Student: The target is a TusA-related sulfurtransferase from Vibrio.

Target sequence: MTEIQLDLVHERCPMSLLVVKRAFKQLTLNQLLSVRLADKSSVSDILQYLSKQNAQVDCLEERETTLIKIRKQDN

Starting minibinder: HMRRHARRVIRLLSSMSRADAERILRDMIRRLGMRDPAAWARAVLRRALRGSVRGLRRLIEEIARKAGRASKEDLAEAMETYVDIYKAQQ

Co-folded model of the target and the binder:
Amino acid sequence: MTEIQLDLVHERCPMSLLVVKRAFKQLTLNQLLSVRLADKSSVSDILQYLSKQNAQVDCLEERETTLIKIRKQDN
Amino acid sequence: HMRRHARRVIRLLSSMSRADAERILRDMIRRLGMRDPAAWARAVLRRALRGSVRGLRRLIEEIARKAGRASKEDLAEAMETYVDIYKAQQ
């Protein structure tokens, strides 16, 4: 399982959303996408995007950041 | 090309209430650091409701230039994506 890591701590939506969307569309079933964010509004926007995708999503809250782990689901 | 994204933005904005469309656009434009995001949002919406792909593309180019945070192509795709995720909430 290959992990692709995006560090978006210093970025915000709408650009964070675009970066995540592009990475997710290129993600294969054998890859894990990990996204680190500091902006809570950007987390909310990104989770909204992912809720419409065929994806398994786990959020881990840290002290100052959020880590979102994303896998494509095979349907 | 940003033309595909602009067409999709027009379709999306035309399918929701004007109040919702303006709020969504205003929020996005505010996050780009633009002055007077409400005025920009109304201008974008005006182009979209007229179906003017060329007018919308030119406005996106101007916003991208003034904000300095994205290419015009990236901004067009980001706008489509942002509008799309919030259209279904209402």

All structures and binding outcomes here are computed predictions, and none comes from an experiment.

What does the binder mutation Ile85→Met do?

Tutor: Predicted binding is essentially unchanged. Ile85, in the binder's fifth helix, nestles against the target's Leu17, Asp45, Gln48 and Tyr49, and its backbone hydrogen-bonds to Gln48 and Lys52. Methionine keeps the same packing partners, although those backbone bonds disappear. One nonpolar side chain seems able to stand in for the other. With no gain, the starting design remains the parent sequence, the best so far against which each mutant is compared.

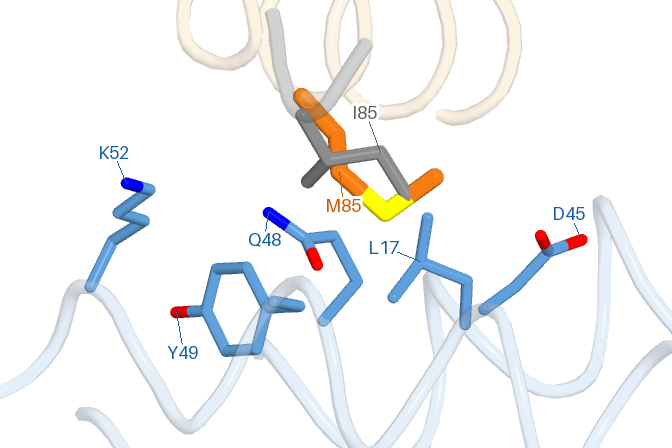
Ile85→Met, with the old side chain in gray, the new one in orange, and target residues Leu17, Asp45, Gln48, Tyr49 and Lys52 in blue. Here and below, any dashes link polar atoms that lie close in one sampled model; the discussion ignores those that don't recur across predictions.

Student: What about an acid at that position, Ile85→Asp?

Tutor: Predicted affinity falls sharply. Aspartate only grazes the target's Leu17, Gln48 and Tyr49, and the binder's neighboring Tyr86 loses its hydrogen bond and packing with target Asp45. A carboxylate probably pays heavily for giving up water beside a leucine and an aromatic ring, especially with another acid nearby. The parent sequence keeps isoleucine.

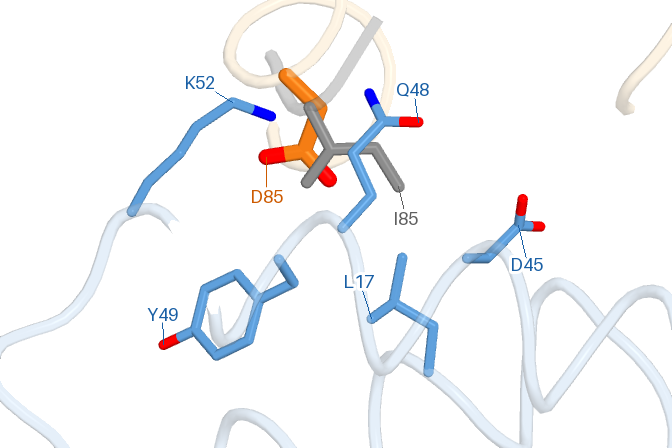
Ile85→Asp beside target residues Leu17, Asp45, Gln48, Tyr49 and Lys52.

Student: How does Glu77→Ala fare, earlier in the same binder helix?

Tutor: It underperforms in silico. Glu77 lies against the target's Leu18 and forms salt bridges with its Lys21 and Arg22. Alanine still touches Leu18 but has no charge to offer the basic residues. Since the other contacts hold, the missing salt bridges are the likely cause, and glutamate stays.

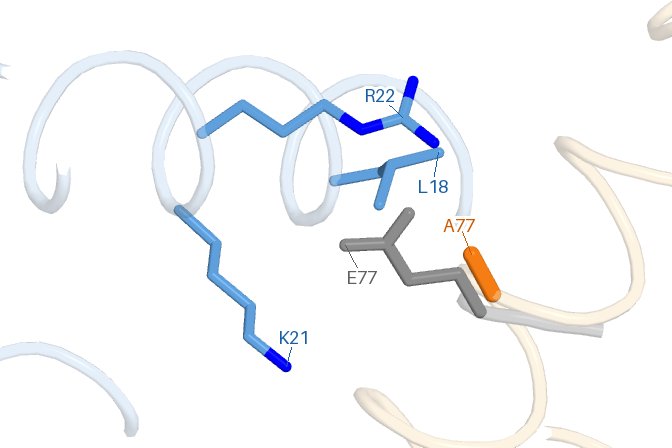
Glu77→Ala with target residues Leu18, Lys21 and Arg22.

Student: And Tyr82→Lys in the binder?

Tutor: Predicted affinity stays about level. Tyr82, also in the fifth helix, rests on the target's Leu17, whereas lysine makes a salt bridge with target Asp45. Nearby packing shifts too: binder Ala78 leaves target Leu18, and binder Asp74 meets target Met15. The gains and losses may roughly cancel, and the mutation is not carried forward.

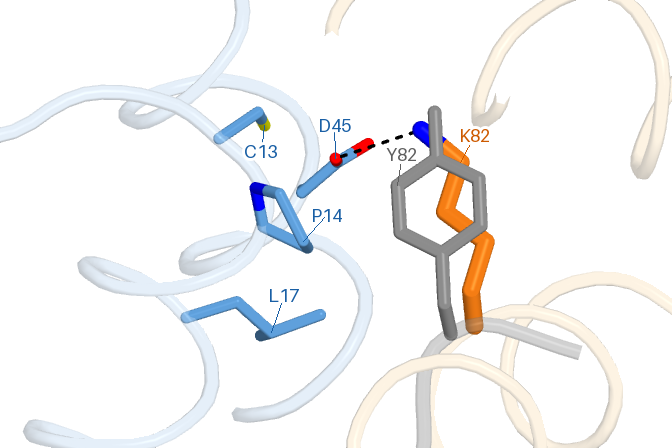
Tyr82→Lys near target residues Cys13, Pro14, Leu17 and Asp45.

Student: What happens with a small, branched residue there, Tyr82→Val?

Tutor: This mutant performs about as well in silico as the parent sequence. Valine contacts the target's Pro14 in place of Leu17, exchanging one nonpolar surface for another. With aromatic, basic and small branched residues faring alike, position 82 looks tolerant. Tyrosine is retained.

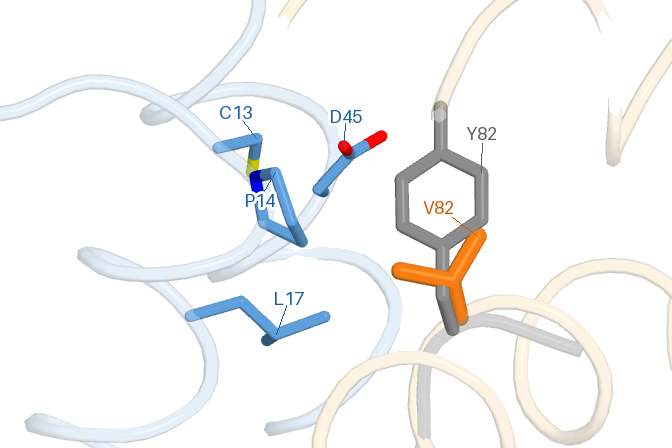
Tyr82→Val near target residues Cys13, Pro14, Leu17 and Asp45.

Student: What does the binder's Asp74→Ser do?

Tutor: It is predicted to destabilize the complex. Asp74, in the fifth helix, touches the target's Leu18 and forms a salt bridge with its Arg22. Serine hydrogen-bonds to that arginine but loses the leucine contact, and a neutral hydroxyl is probably a weaker partner than a carboxylate. A new salt bridge from the binder's loop residue Arg69 to target Glu11 does not make up the difference, so aspartate stays.

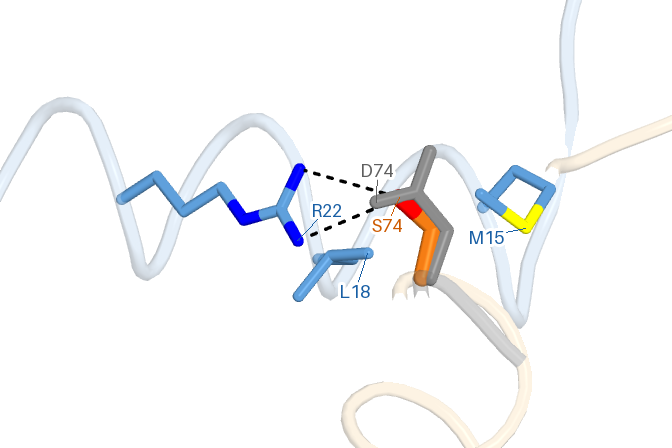
Asp74→Ser with target residues Met15, Leu18 and Arg22.

Student: And with the longer acid, Asp74→Glu?

Tutor: Predicted binding is reduced. Glutamate preserves the charge and the contact with target Leu18, yet the salt bridge to Arg22 is gone. Binder Arg69 again pairs with target Glu11 without rescuing the mutant. The extra methylene presumably puts the carboxylate out of position, so reach appears to matter along with charge. The parent sequence stands.

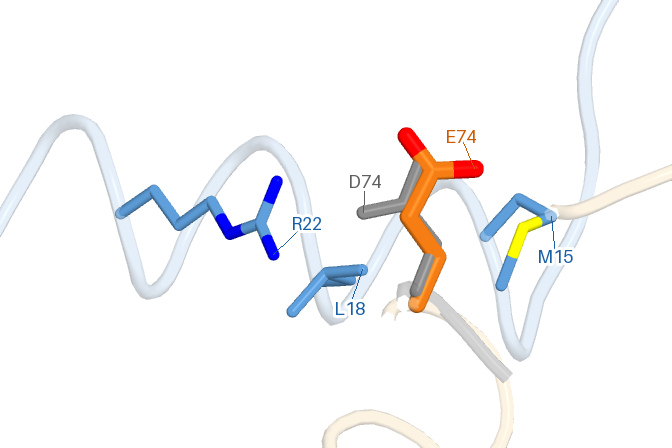
Asp74→Glu alongside target residues Met15, Leu18 and Arg22.

Student: How about an aromatic ring, Asp74→Tyr?

Tutor: This mutant underperforms in silico and is set aside. Tyrosine leans on the target's Leu18 and Arg22 but cannot form a salt bridge. Elsewhere, binder Ala78 and Tyr82 lose touch with target Leu18 and Leu17, respectively, while binder Asp84 gains a salt bridge to target Lys52. Covering the arginine seems a poor substitute for pairing with its charge.

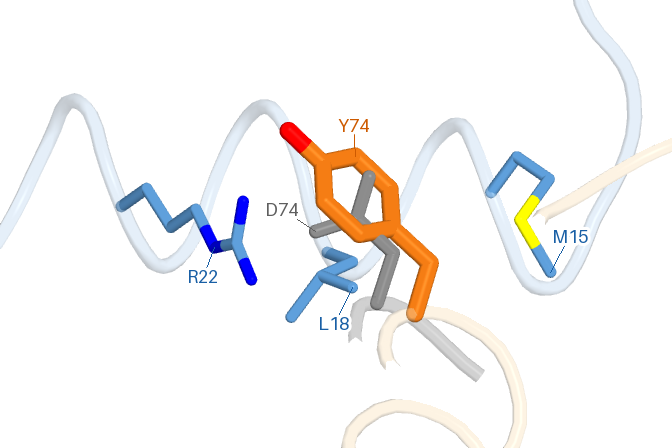
Asp74→Tyr beside target residues Met15, Leu18 and Arg22.

Student: Back at binder position 77, what does Glu77→Leu give?

Tutor: Predicted affinity falls. Leucine maintains contact with the target's Leu18 but gives up the salt bridges to Lys21 and Arg22. Other contacts rearrange: binder Tyr82 gains a hydrogen bond to target Asp45, for example, and binder Thr81 no longer lies against target Lys21. Taken with alanine, this suggests that nonpolar contact cannot replace the acid, and Glu77 is kept.

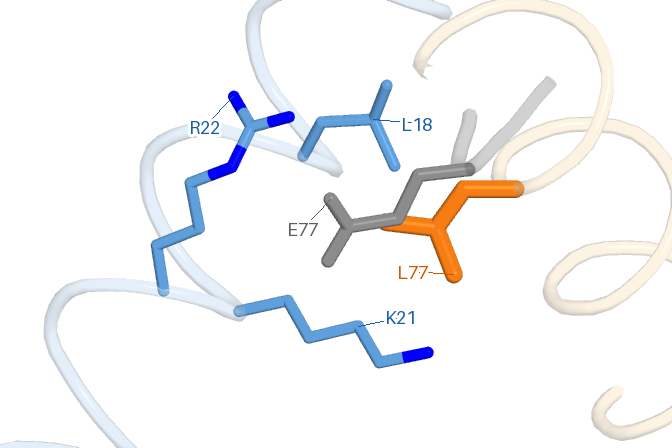
Glu77→Leu with target residues Leu18, Lys21 and Arg22.

Student: What is the outcome for Asp74→Lys in the binder?

Tutor: Predicted binding is reduced. Lysine still reaches the target's Leu18, but it places a positive charge near Arg22 where there was a salt bridge, and binder Tyr82 slips off target Leu17. Serine, glutamate, tyrosine and lysine all lose that bridge and all fall behind, which points to it as aspartate's main contribution. Asp74 remains.

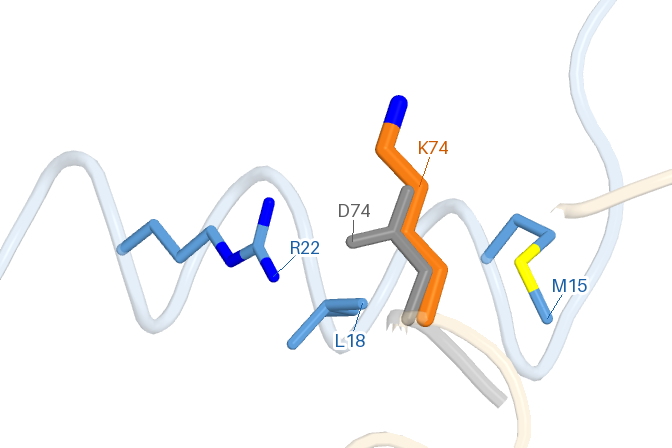
Asp74→Lys with target residues Met15, Leu18 and Arg22.

Student: What about the binder mutation Thr81→Phe?

Tutor: It is predicted to destabilize the complex severely. Thr81, in the fifth helix, fits against the target's Leu17 and Lys21 and hydrogen-bonds to that lysine. The mutant cannot be placed on the target with confidence, so its contacts are unknown. A plausible reading is that the ring is too bulky for this spot. The parent sequence keeps threonine.

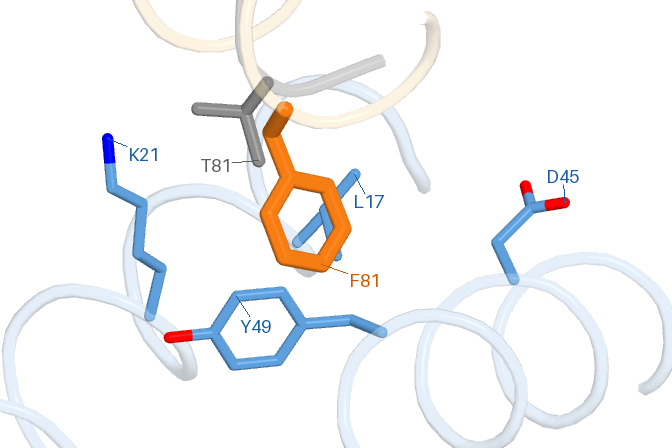
Thr81→Phe, overlaid on the pose of the parent sequence, with target residues Leu17, Lys21, Asp45 and Tyr49.

Student: How does the binder respond to Glu77→Lys?

Tutor: Predicted affinity falls steeply. The contact with target Leu18 survives, but the salt bridges to Lys21 and Arg22 vanish, and the new positive charge sits close to Arg22. Alanine and leucine only remove the attraction, while lysine adds repulsion, which probably explains its larger penalty. Glutamate stays.

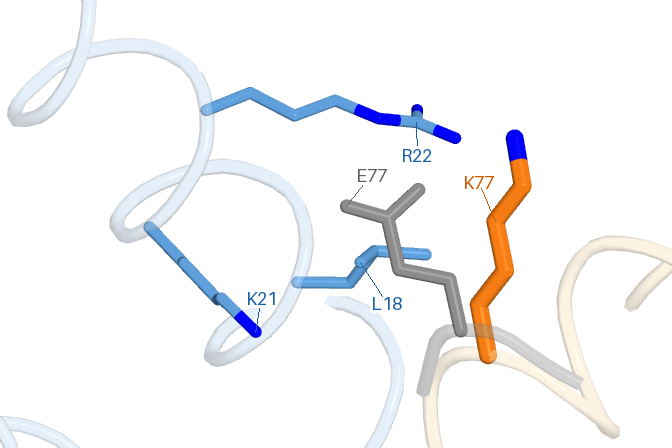
Glu77→Lys beside target residues Leu18, Lys21 and Arg22.

Student: And lysine farther along that helix, Ile85→Lys?

Tutor: It underperforms by a wide margin in silico and is not kept. Lysine retains isoleucine's contacts with the target's Leu17, Asp45 and Tyr49, forms a salt bridge to Asp45 and hydrogen-bonds to Gln48. The backbone bonds to target Gln48 and Lys52 go, as does some neighboring packing, but the contacts alone hardly explain so large a drop. As with aspartate, partly burying a charge may cost more than it returns.

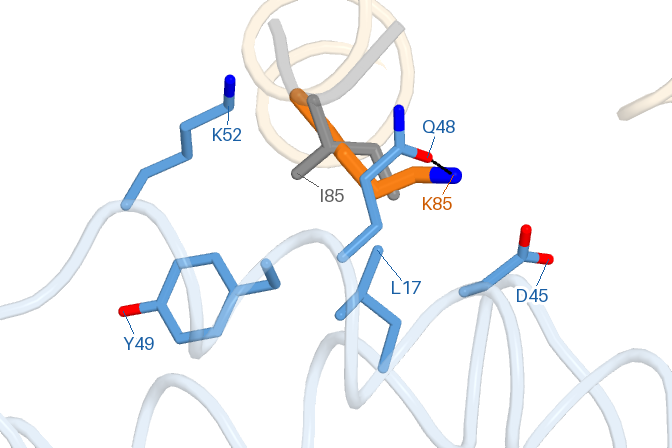
Ile85→Lys among target residues Leu17, Asp45, Gln48, Tyr49 and Lys52.

Student: In the binder's second helix, what does Arg31→Lys do?

Tutor: Predicted binding is improved. Arg31 touches the target's Cys13, forms a salt bridge with Asp45 and has a backbone hydrogen bond to Arg12. Lysine keeps the Cys13 contact and the bridge, and trades the Arg12 bond for one to target Ser41. Binder Arg69 also pairs with target Glu11, and binder Tyr86 meets target Gln48, though binder Tyr82 leaves target Leu17. The slimmer cation may simply fit better between serine and aspartate. This mutant becomes the parent sequence.

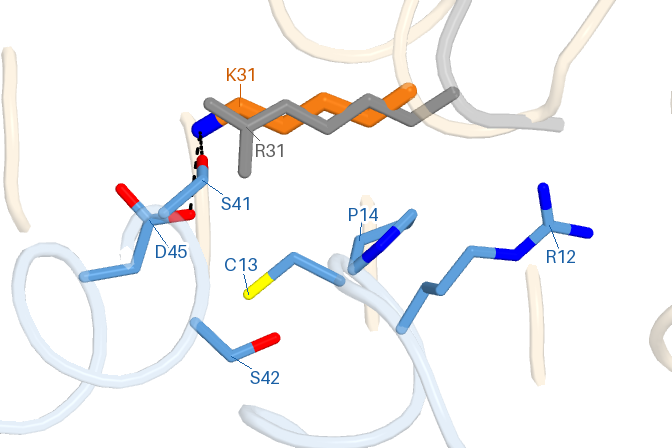
Arg31→Lys with target residues Arg12, Cys13, Pro14, Ser41, Ser42 and Asp45.

Student: With Lys31 in the binder, how does Ile85→Tyr fare?

Tutor: Predicted binding is greatly reduced. Like isoleucine, tyrosine contacts the target's Leu17, Gln48 and Tyr49, and it adds packing and a hydrogen bond with Asp45. However, binder Tyr86 no longer rests against target Asp45 and Gln48, and binder Asp74 loses target Leu18. The large ring with its polar tip may gain its contacts by displacing its neighbors. The mutation is dropped.

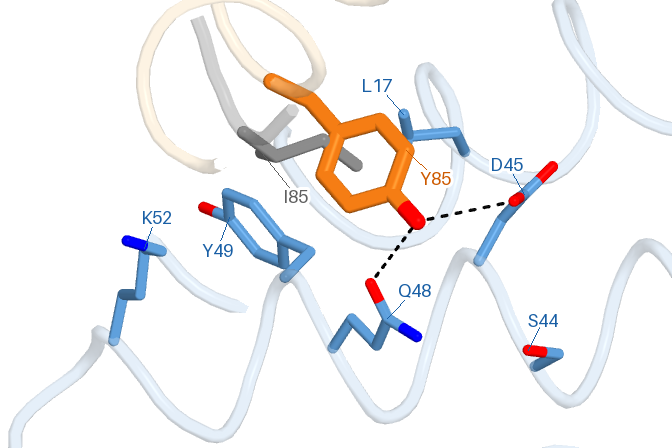
Ile85→Tyr among target residues Leu17, Ser44, Asp45, Gln48, Tyr49 and Lys52.

Student: And Ile85→Ala?

Tutor: Predicted affinity rises. Alanine gives up isoleucine's packing against the target's Leu17 and Gln48 but keeps the Tyr49 contact and the backbone hydrogen bond to Gln48. Binder Thr81 now reaches target Tyr49, while losing its hydrogen bond to target Lys21. Binder Tyr82 regains target Leu17 and hydrogen-bonds to target Asp45. A methyl group may let the helix settle closer without burying anything polar. Ala85 joins Lys31 in the parent sequence.

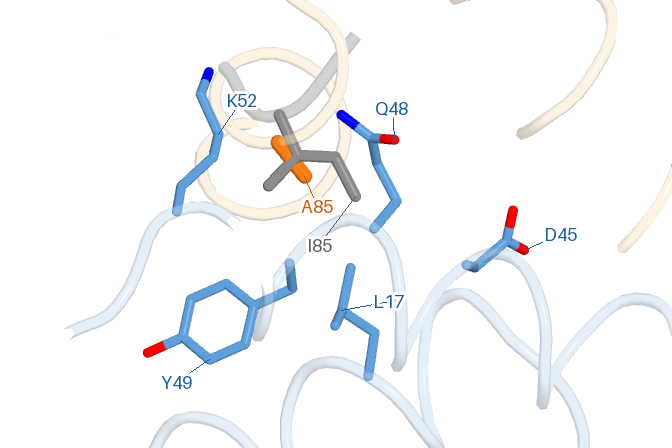
Ile85→Ala beside target residues Leu17, Asp45, Gln48, Tyr49 and Lys52.

Student: From there, what does Ala85→Gln do?

Tutor: It is predicted to destabilize the complex strongly. Glutamine reaches past alanine's Tyr49 contact to the target's Leu17 and Gln48, and hydrogen-bonds to the backbone of target Asp45. Yet binder Glu77 loses its salt bridge to target Lys21, and binder Asp74 and Thr81 part from target Leu18 and Tyr49, respectively. A longer, polar side chain seems to unseat the rest of the helix, so alanine stays.

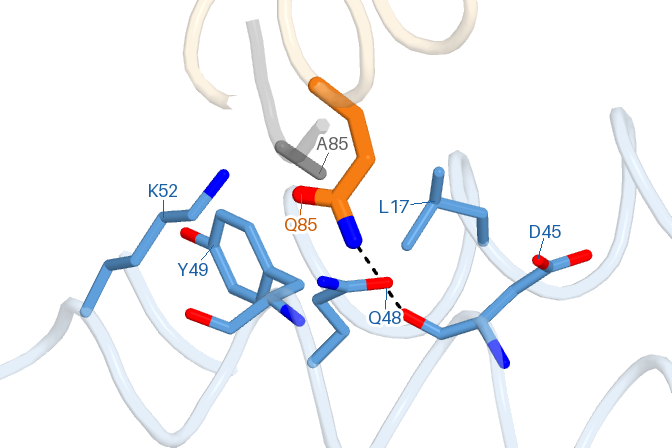
Ala85→Gln beside target residues Leu17, Asp45, Gln48, Tyr49 and Lys52.

Student: Which design comes out best overall?

Tutor: The one carrying Arg31→Lys and Ile85→Ala. It far outperforms the starting design in silico, and its interface is predicted with confidence.

Final sequence: HMRRHARRVIRLLSSMSRADAERILRDMIRKLGMRDPAAWARAVLRRALRGSVRGLRRLIEEIARKAGRASKEDLAEAMETYVDAYKAQQ

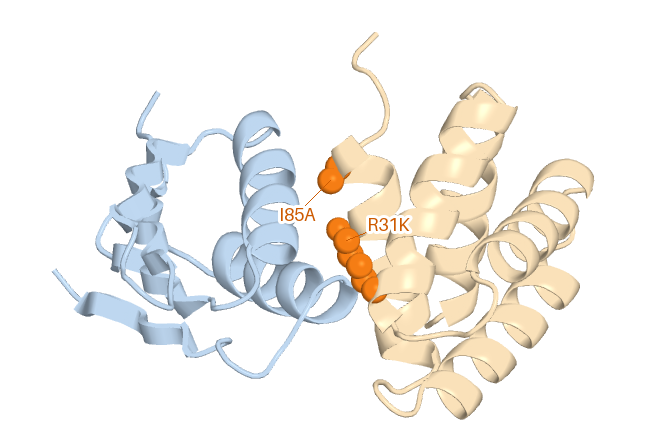
The final complex, with the target in pale blue, the binder in pale orange, and the side chains from Arg31→Lys and Ile85→Ala as orange spheres.

Student: So what does this target want from a binder?

Tutor: The predictions favor a helix lying across the target's Leu17, Leu18 and Tyr49, with acids facing its Lys21 and Arg22. On the binder, that means aspartate at 74, where even glutamate falls short, and glutamate at 77. At binder position 31, facing target Ser41 and Asp45, lysine is preferred to arginine. The binder's Met28, Leu32 and Ala78 cover target Pro14, and its Tyr86 hydrogen-bonds to target Asp45, though no mutant tests these residues.

Binder position 85 does best with a small nonpolar side chain: alanine leads, and isoleucine and methionine are tolerated. Threonine suits 81, while 82 accepts varied chemistry. The predictions argue against removing or reversing the charges at 74 and 77, putting a bulky ring at 81, or placing a charged or polar side chain at 85, even one that makes new bonds of its own.